The target is YtkD, a nucleoside triphosphatase from Peribacillus deserti.

Target sequence: MIIYKKHLYKGQGIQMEQFIDKNGCIVSFSENNQEFLARSGHVLVICIYEGKWVLTQHKIRGWEFPGGKVEEQESVRDAAEREVYEETGGVSGTLFYLGSYHVDCGGSSFYKSVFFTVLKSLETRGNYYETDGPLLVARLPENLTGDDRFSFIMKDRVIPVCMRLIDQRGLCK

The site is made mostly of loops, with parts of neighbouring strands and helices. It includes the stretch from Lys59 to Arg61 and the surroundings of Cys105, Glu130 and Phe152. The binder is a helical minibinder of 73 residues.

Starting binder: MDIRERVRRLFRMKNAEARREFRKLLREVGDEERLAFEVLRIAYGHDFQIFRNPEARERAYERVRRFIDELLE

Co-folded model of the target and the binder:
């Protein structure tokens, strides 16, 4: 059962799911872990605009939802809005916190928070930095794991878990 | 400015500028593999992801090689 939409309190209804990502790192996902949220140095933002998923086209990693590192003196939520705008030209609506995950690569680790937003607008930018800009897709392919166009970020269980949370909370509708 | 920061800035440049800067950096460093490694670390993270799974590492290197080949075209 998901308790996130009722409360965002430390310790309440925390569930951890662990798995190995495509790079061989151990991932621990928790939807209500305020400690993970507070420790997050990275963000991932699942975006929709006009009923289509909004991906970014990373110049090396491939197609993925926008995200990146939280900068100094920047809140996790501000980083989410900034990365979406920088990489897609999207202006974020309400940011819904889905959960956070810890990535442990055997000697180093980091925390990452995942948000969902329905974009208010999608502006054309002159430079999308690490990406070639937005890519709007009506559906993600059924064999996402085997689709070489997609970044490794899209190919572990974080995405399916977050999609389930979005659906359970009715955020897409 | 160190090599890692200069490589990081390539990702924020438009295509023509990125090509010129990469070629300049390559002349200064003289080691394309070192530059490729820095690109790899920036694109996939410095500390972790690519070293635990050989197949994931090889795919990442192939993508970095493609990116560099495009810069050198």

All structures and binding effects here are model predictions, and experiments might show something different. Each design makes a substitution in the template, the best binder so far, and is compared with it.

What happens when Arg63Asn shortens a side chain in the binder's fifth helix? Predicted binding stays about the same, so the starting binder remains the template. Arg63 hydrogen-bonds to the backbone of target Ile60, Arg61 and Asp148, and forms a salt bridge with Asp148. Asparagine keeps only the hydrogen bond and packing with Ile60, and binder Arg12 also loses its salt bridge to target Glu130. The retained grip on Ile60 may be enough here.

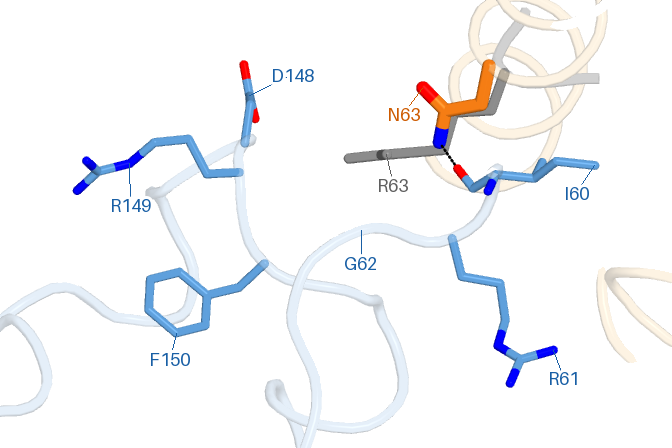
Arg63Asn near target Ile60, Arg61 and Asp148, with the old side chain in gray, the new one in orange and target residues in blue. These views use one predicted model apiece and draw its polar contacts as dashes; only those that persist from model to model count as bonds in the text.

How does Arg52Tyr fare in the loop after the fourth helix? It is predicted to weaken binding. Arg52 only grazes target Asn23, Gly24, Cys25 and Cys105, whereas tyrosine rests against Cys105, and binder Phe48 gains contact with target Ser108. The added packing does not explain the loss, though a rigid ring may suit this loop poorly.

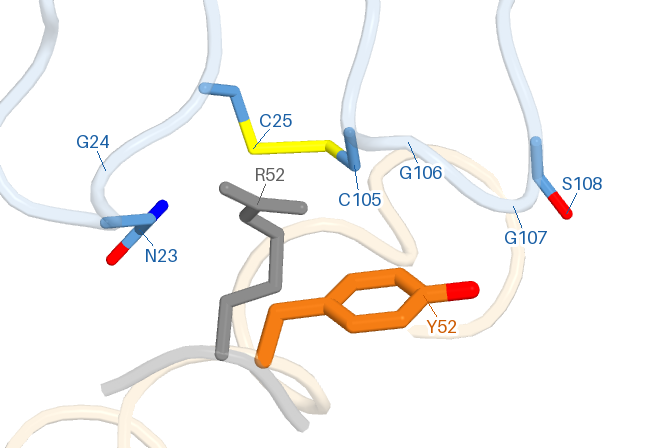
Arg52Tyr beside target Asn23, Cys25, Cys105 and Ser108.

What does Ala43Ile do in the third helix? Weaker binding is predicted. Alanine sits against target Ile60 and makes a backbone hydrogen bond to Arg61. Isoleucine preserves both and adds packing with His58 and Arg61, but binder Arg12 loses its salt bridge to Glu130, and binder Phe67 leaves target Lys59. The branched side chain may wedge the surfaces apart.

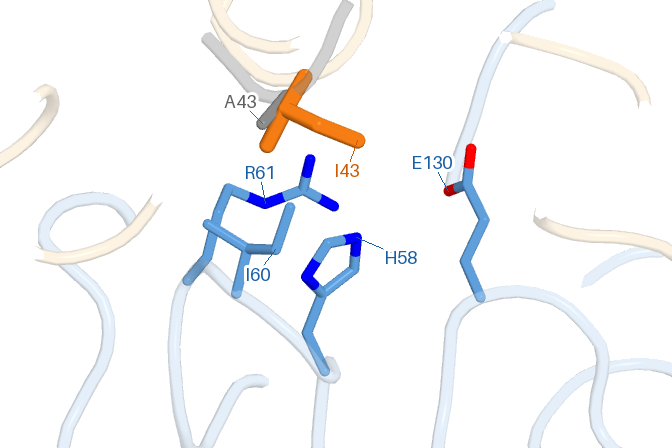
Ala43Ile among target His58, Ile60 and Arg61.

And what of Val64Ala, in the fifth helix? The substitution is predicted to weaken binding. Either side chain makes only glancing contact with target Ile60. Binder Val39 now meets Ile60, while the backbone hydrogen bond between binder Phe11 and target Glu130 disappears. Valine may help hold the binder's helices in position, an indirect role that its target contacts would not reveal.

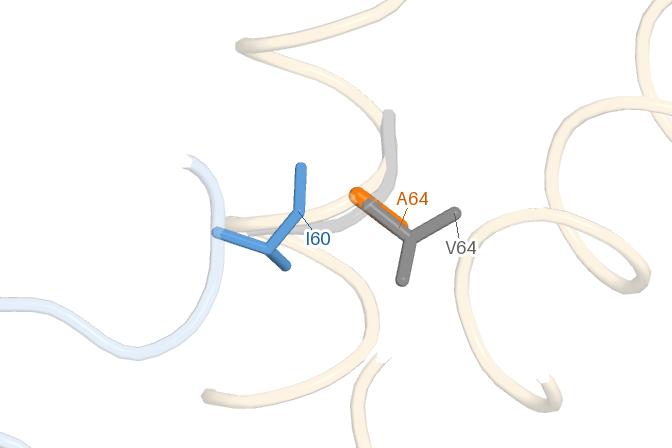
Val64Ala next to target Ile60.

What follows from Asp47Tyr in the fourth helix? It is predicted to strengthen binding, and this design becomes the template. Aspartate has no lasting contact with the target. Tyrosine lies against target Phe152 and Ile153 and hydrogen-bonds to Lys112. Covering this hydrophobic patch with a ring probably outweighs the loss of the Phe11 hydrogen bond and the Arg12 salt bridge to target Glu130.

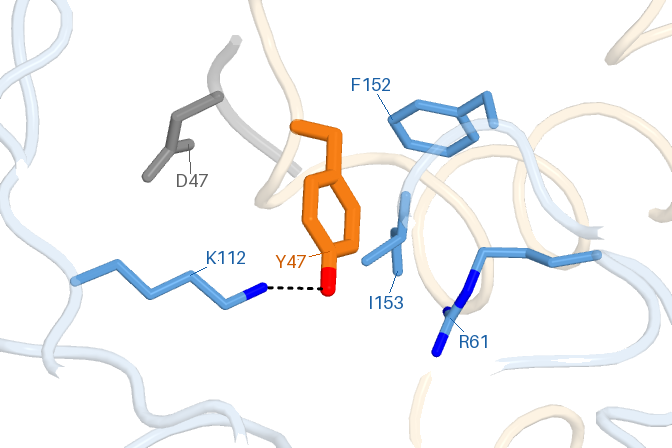
Asp47Tyr near target Lys112, Phe152 and Ile153, with the old binder superimposed on the new pose.

How does this template respond to Arg63Ile? The design is predicted to weaken binding greatly. Isoleucine still touches target Ile60 but gives up arginine's hydrogen bonds, its packing with Arg61 and its salt bridge. Binder Tyr47 also loses target Lys112 and Ile153, and binder Ile50 loses Phe152. Since asparagine was tolerated, albeit in the earlier template, hydrogen bonding to the target backbone seems more important here than charge.

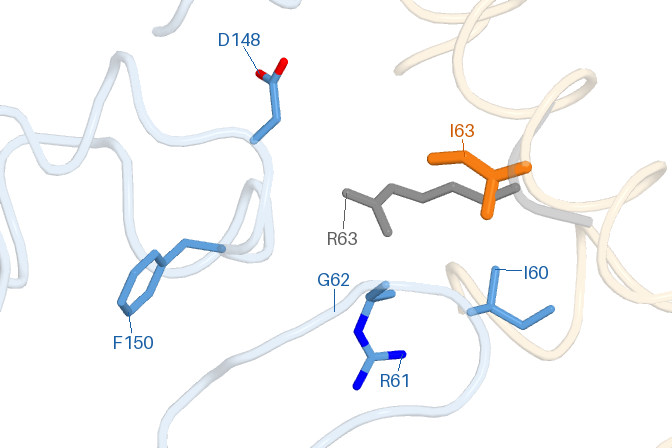
Arg63Ile facing target Ile60, Arg61, Asp148 and Phe150.

What does Arg52Leu change? Predicted binding is essentially unaltered, and the template stays. Arginine and leucine both just brush target Cys105, so there appears to be little to lose or gain, even with the charge removed.

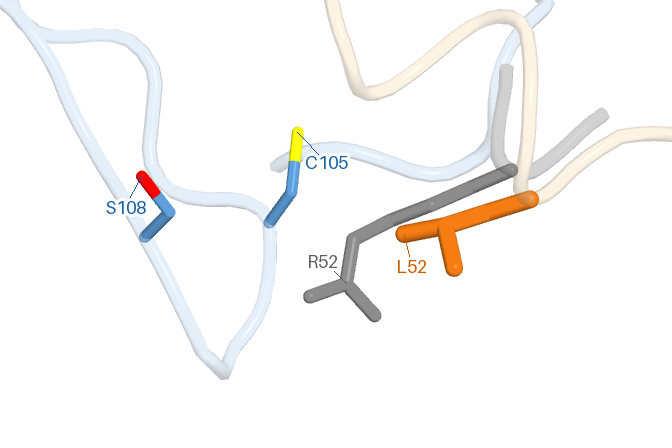
Arg52Leu near target Cys105 and Ser108.

What is the effect of Phe48Lys, in the fourth helix? It is predicted to weaken binding sharply. Phenylalanine leans on target Cys105 and Ser108. With lysine, the binder cannot be placed reliably on the target, so its new contacts are unknown. A flexible, charged chain is plausibly a poor replacement for a ring that packs at the interface and may also support the binder's fold.

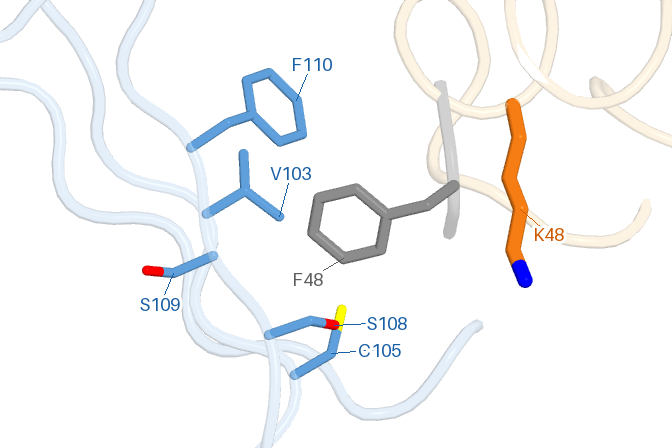
Phe48Lys near target Cys105, Ser108 and Phe110, with the variant superimposed on the template's pose.

How about Gln49Met, one residue along? It is predicted to leave binding about level, and is not carried forward. Gln49 makes a backbone hydrogen bond to target Asn23, whereas methionine only skims Ser108. Binder Ile50 trades target Phe152 for Cys105, and binder Asn53 loses its packing with Asn23. This edge of the interface seems able to rearrange at little cost.

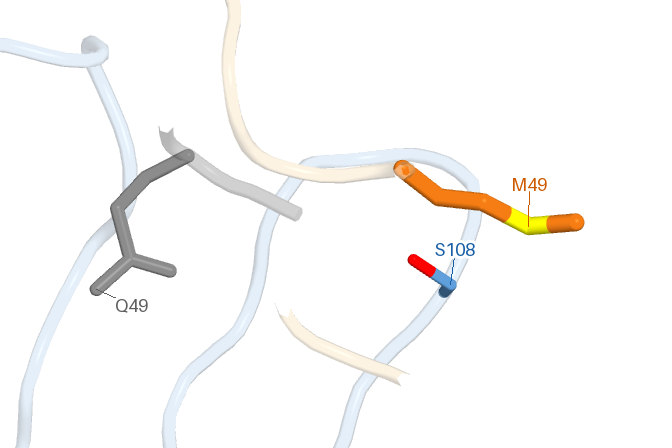
Gln49Met beside target Ser108, with the old binder superimposed on the new pose.

What comes of Phe11Lys in the first helix? The prediction is for weaker binding. Phenylalanine contacts target Ile60 and Glu130. Lysine stays against Glu130, adding a salt bridge and a backbone hydrogen bond, but abandons Ile60. Binder Arg12 also loses its backbone hydrogen bond to target Asn127, and Asn53 its packing with Asn23. An exposed charge pair may be worth less than the hydrophobic contact it replaces.

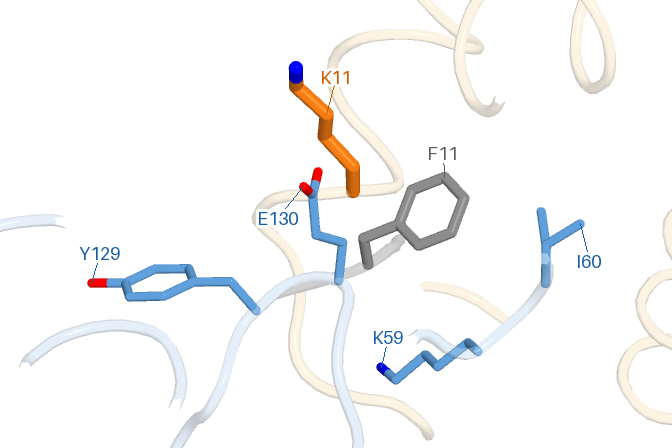
Phe11Lys between target Ile60 and Glu130.

Where does Phe11Leu lead? This substitution is predicted to strengthen binding, and it joins Tyr47 in the template. Leucine keeps the contact with target Ile60, and the backbones of binder Leu11 and Met13 now hydrogen-bond to Lys59. Binder Arg12 settles against Glu130 and recovers its salt bridge. Tyr47 loses target Lys112 and Ile153, and Ile50 loses Phe152, but a smaller hydrophobic side chain apparently lets the first helix seat better.

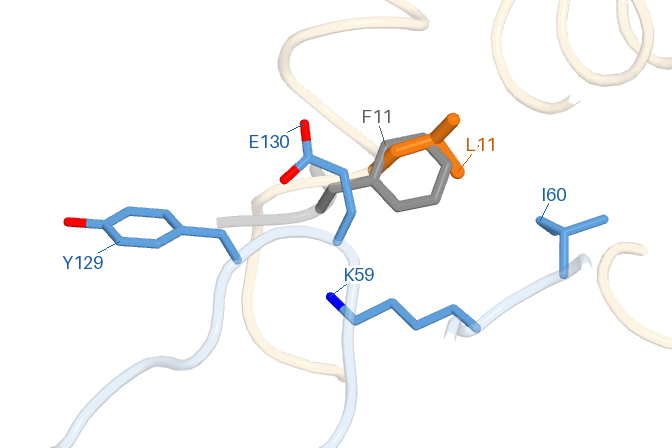
Phe11Leu with target Lys59, Ile60, Tyr129 and Glu130.

What does Leu11Arg do at the same position? Much weaker binding is predicted. Arginine pairs with target Glu130 and loses both the Ile60 packing and the hydrogen bond to Lys59. Binder Met13 loses its bond to Lys59 too, and Arg12 its packing with Glu130. New contacts from binder Asn15 to Lys59 and Phe51 to Asn23 evidently do not compensate. As with lysine, a positive charge seems to draw this position away from Ile60.

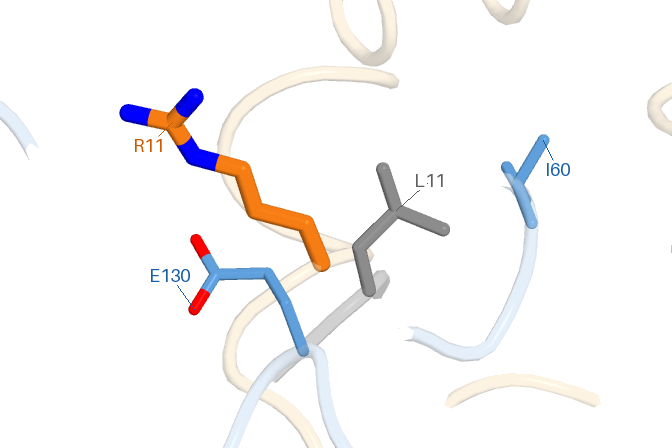
Leu11Arg near target Ile60 and Glu130.

How does the fifth helix take Phe67Ile? It is predicted to weaken binding severely. The phenylalanine ring spans target Lys59 and Ile60, but isoleucine reaches only Ile60. One helical turn away, binder Arg63 loses its packing with Ile60 and Arg61 and its salt bridge to Asp148. The broad ring probably both covers the target loop and steadies its neighbour.

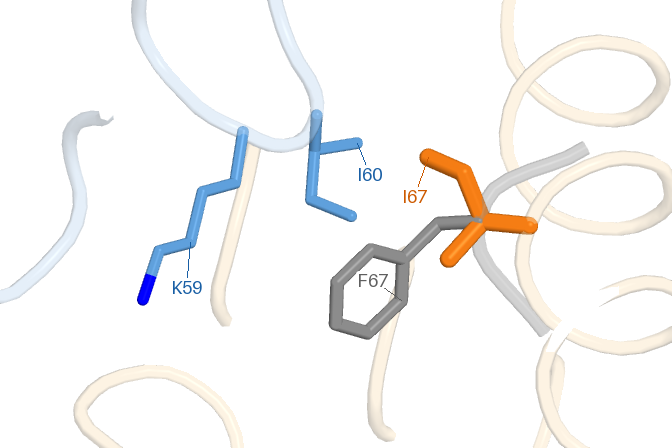
Phe67Ile against target Lys59 and Ile60.

What happens with Arg12Ile, in the first helix? The design is predicted to weaken binding. Isoleucine retains the backbone hydrogen bond to target Asn127 and the packing with Tyr129, but loses both the packing and the salt bridge with Glu130. Binder Phe67 also slips off target Lys59. Arginine likely suits this spot because its long chain lies along Tyr129 while its tip pairs with the acid.

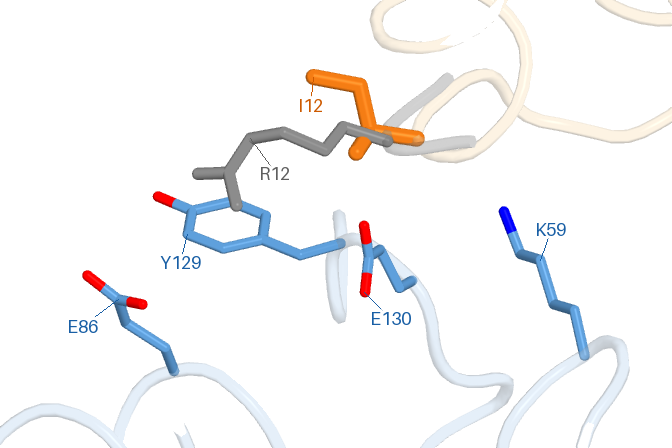
Arg12Ile near target Glu86, Tyr129 and Glu130.

And with a ring there, in Arg12Tyr? A large drop in binding is predicted. Tyrosine touches both target Tyr129 and Glu130, yet has neither the salt bridge nor the backbone hydrogen bond to Asn127. Packing alone seems insufficient, and losing the bond that isoleucine kept may explain the steeper decline.

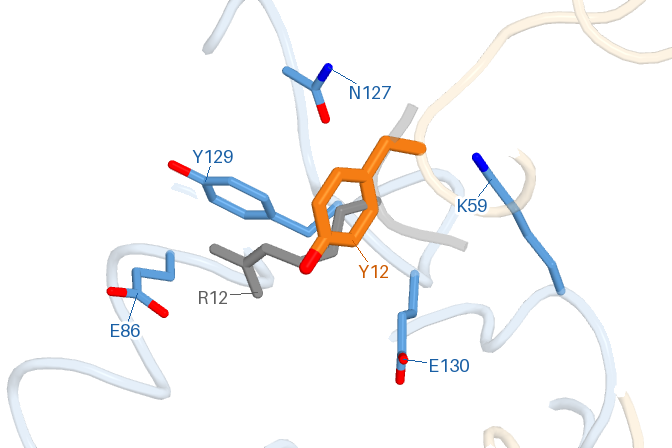
Arg12Tyr near target Asn127, Tyr129 and Glu130.

What does Arg52Leu do in the template that carries Leu11? Predicted binding again holds steady, and arginine stays. Here Arg52 hydrogen-bonds to the backbone of target Cys105, while leucine makes only faint contact with that residue. The bond appears to contribute little, perhaps because water can easily replace it.

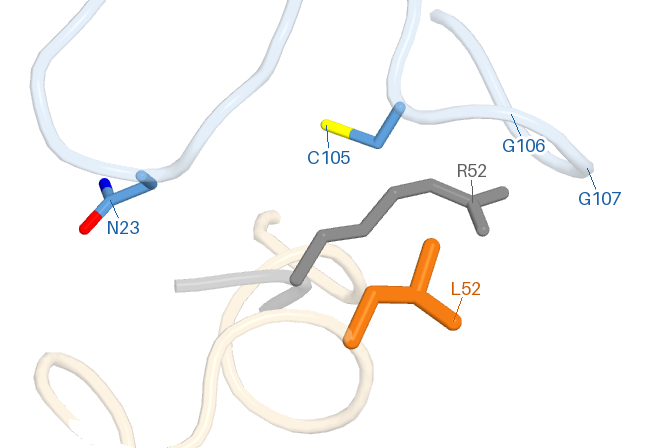
Arg52Leu beside target Asn23, Cys105, Gly106 and Gly107.

What about Lys14Asn, in the loop after the first helix? No real change in binding is predicted, so the template is kept. Lysine hydrogen-bonds to the backbone of target Gly126, whereas asparagine merely grazes Asn127. Binder Arg63 also loses its salt bridge to Asp148. Neither interaction appears essential.

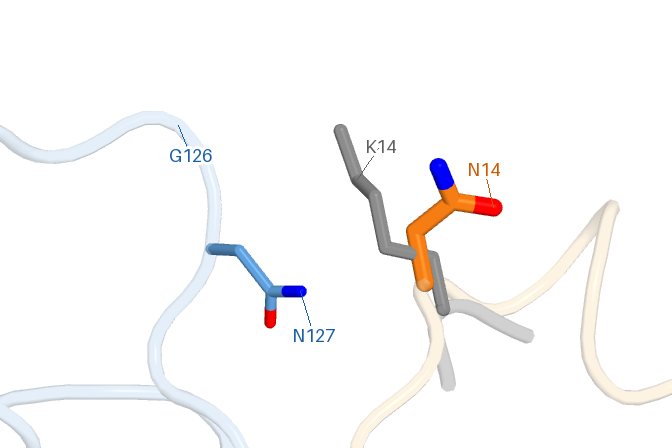
Lys14Asn near target Gly126 and Asn127.

The best design overall is Phe11Leu/Asp47Tyr. It has a confidently modelled interface and is predicted to bind far more strongly than the starting binder.

Final binder: MDIRERVRRLLRMKNAEARREFRKLLREVGDEERLAFEVLRIAYGHYFQIFRNPEARERAYERVRRFIDELLE

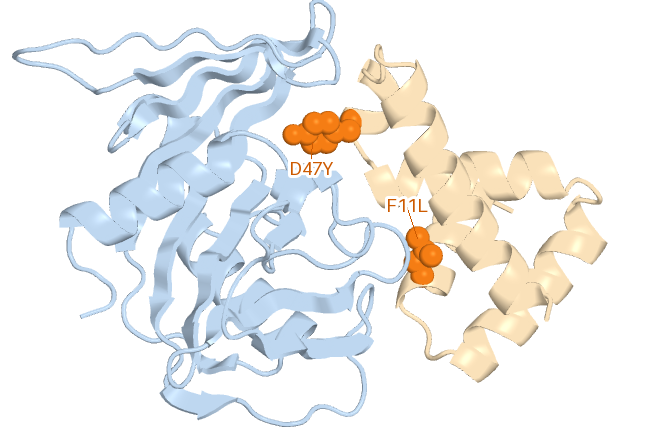
The final complex, with the target in pale blue, the binder in pale orange and the side chains that differ from the start as orange spheres.

So what does this target want from a binder? The predictions favor a close fit around its loop from Lys59 to Arg61. That means a moderately sized hydrophobic residue at binder position 11, a small one at 43, a broad ring at 67 and a hydrogen-bond donor at 63, with valine kept at 64. They also favor arginine at 12, serving target Tyr129 and Glu130, and aromatic residues at 47 and 48. In the final complex, Tyr47 lies against target Phe110 and Phe152. Binder positions 14, 49 and 52 look more forgiving, although tyrosine at 52 is disfavored.

The predictions argue against positive charge at 11 or 48, extra bulk at 43, isoleucine at 63 or 67, and giving up the arginine at 12. A new salt bridge or added packing is best judged alongside the contacts it displaces elsewhere.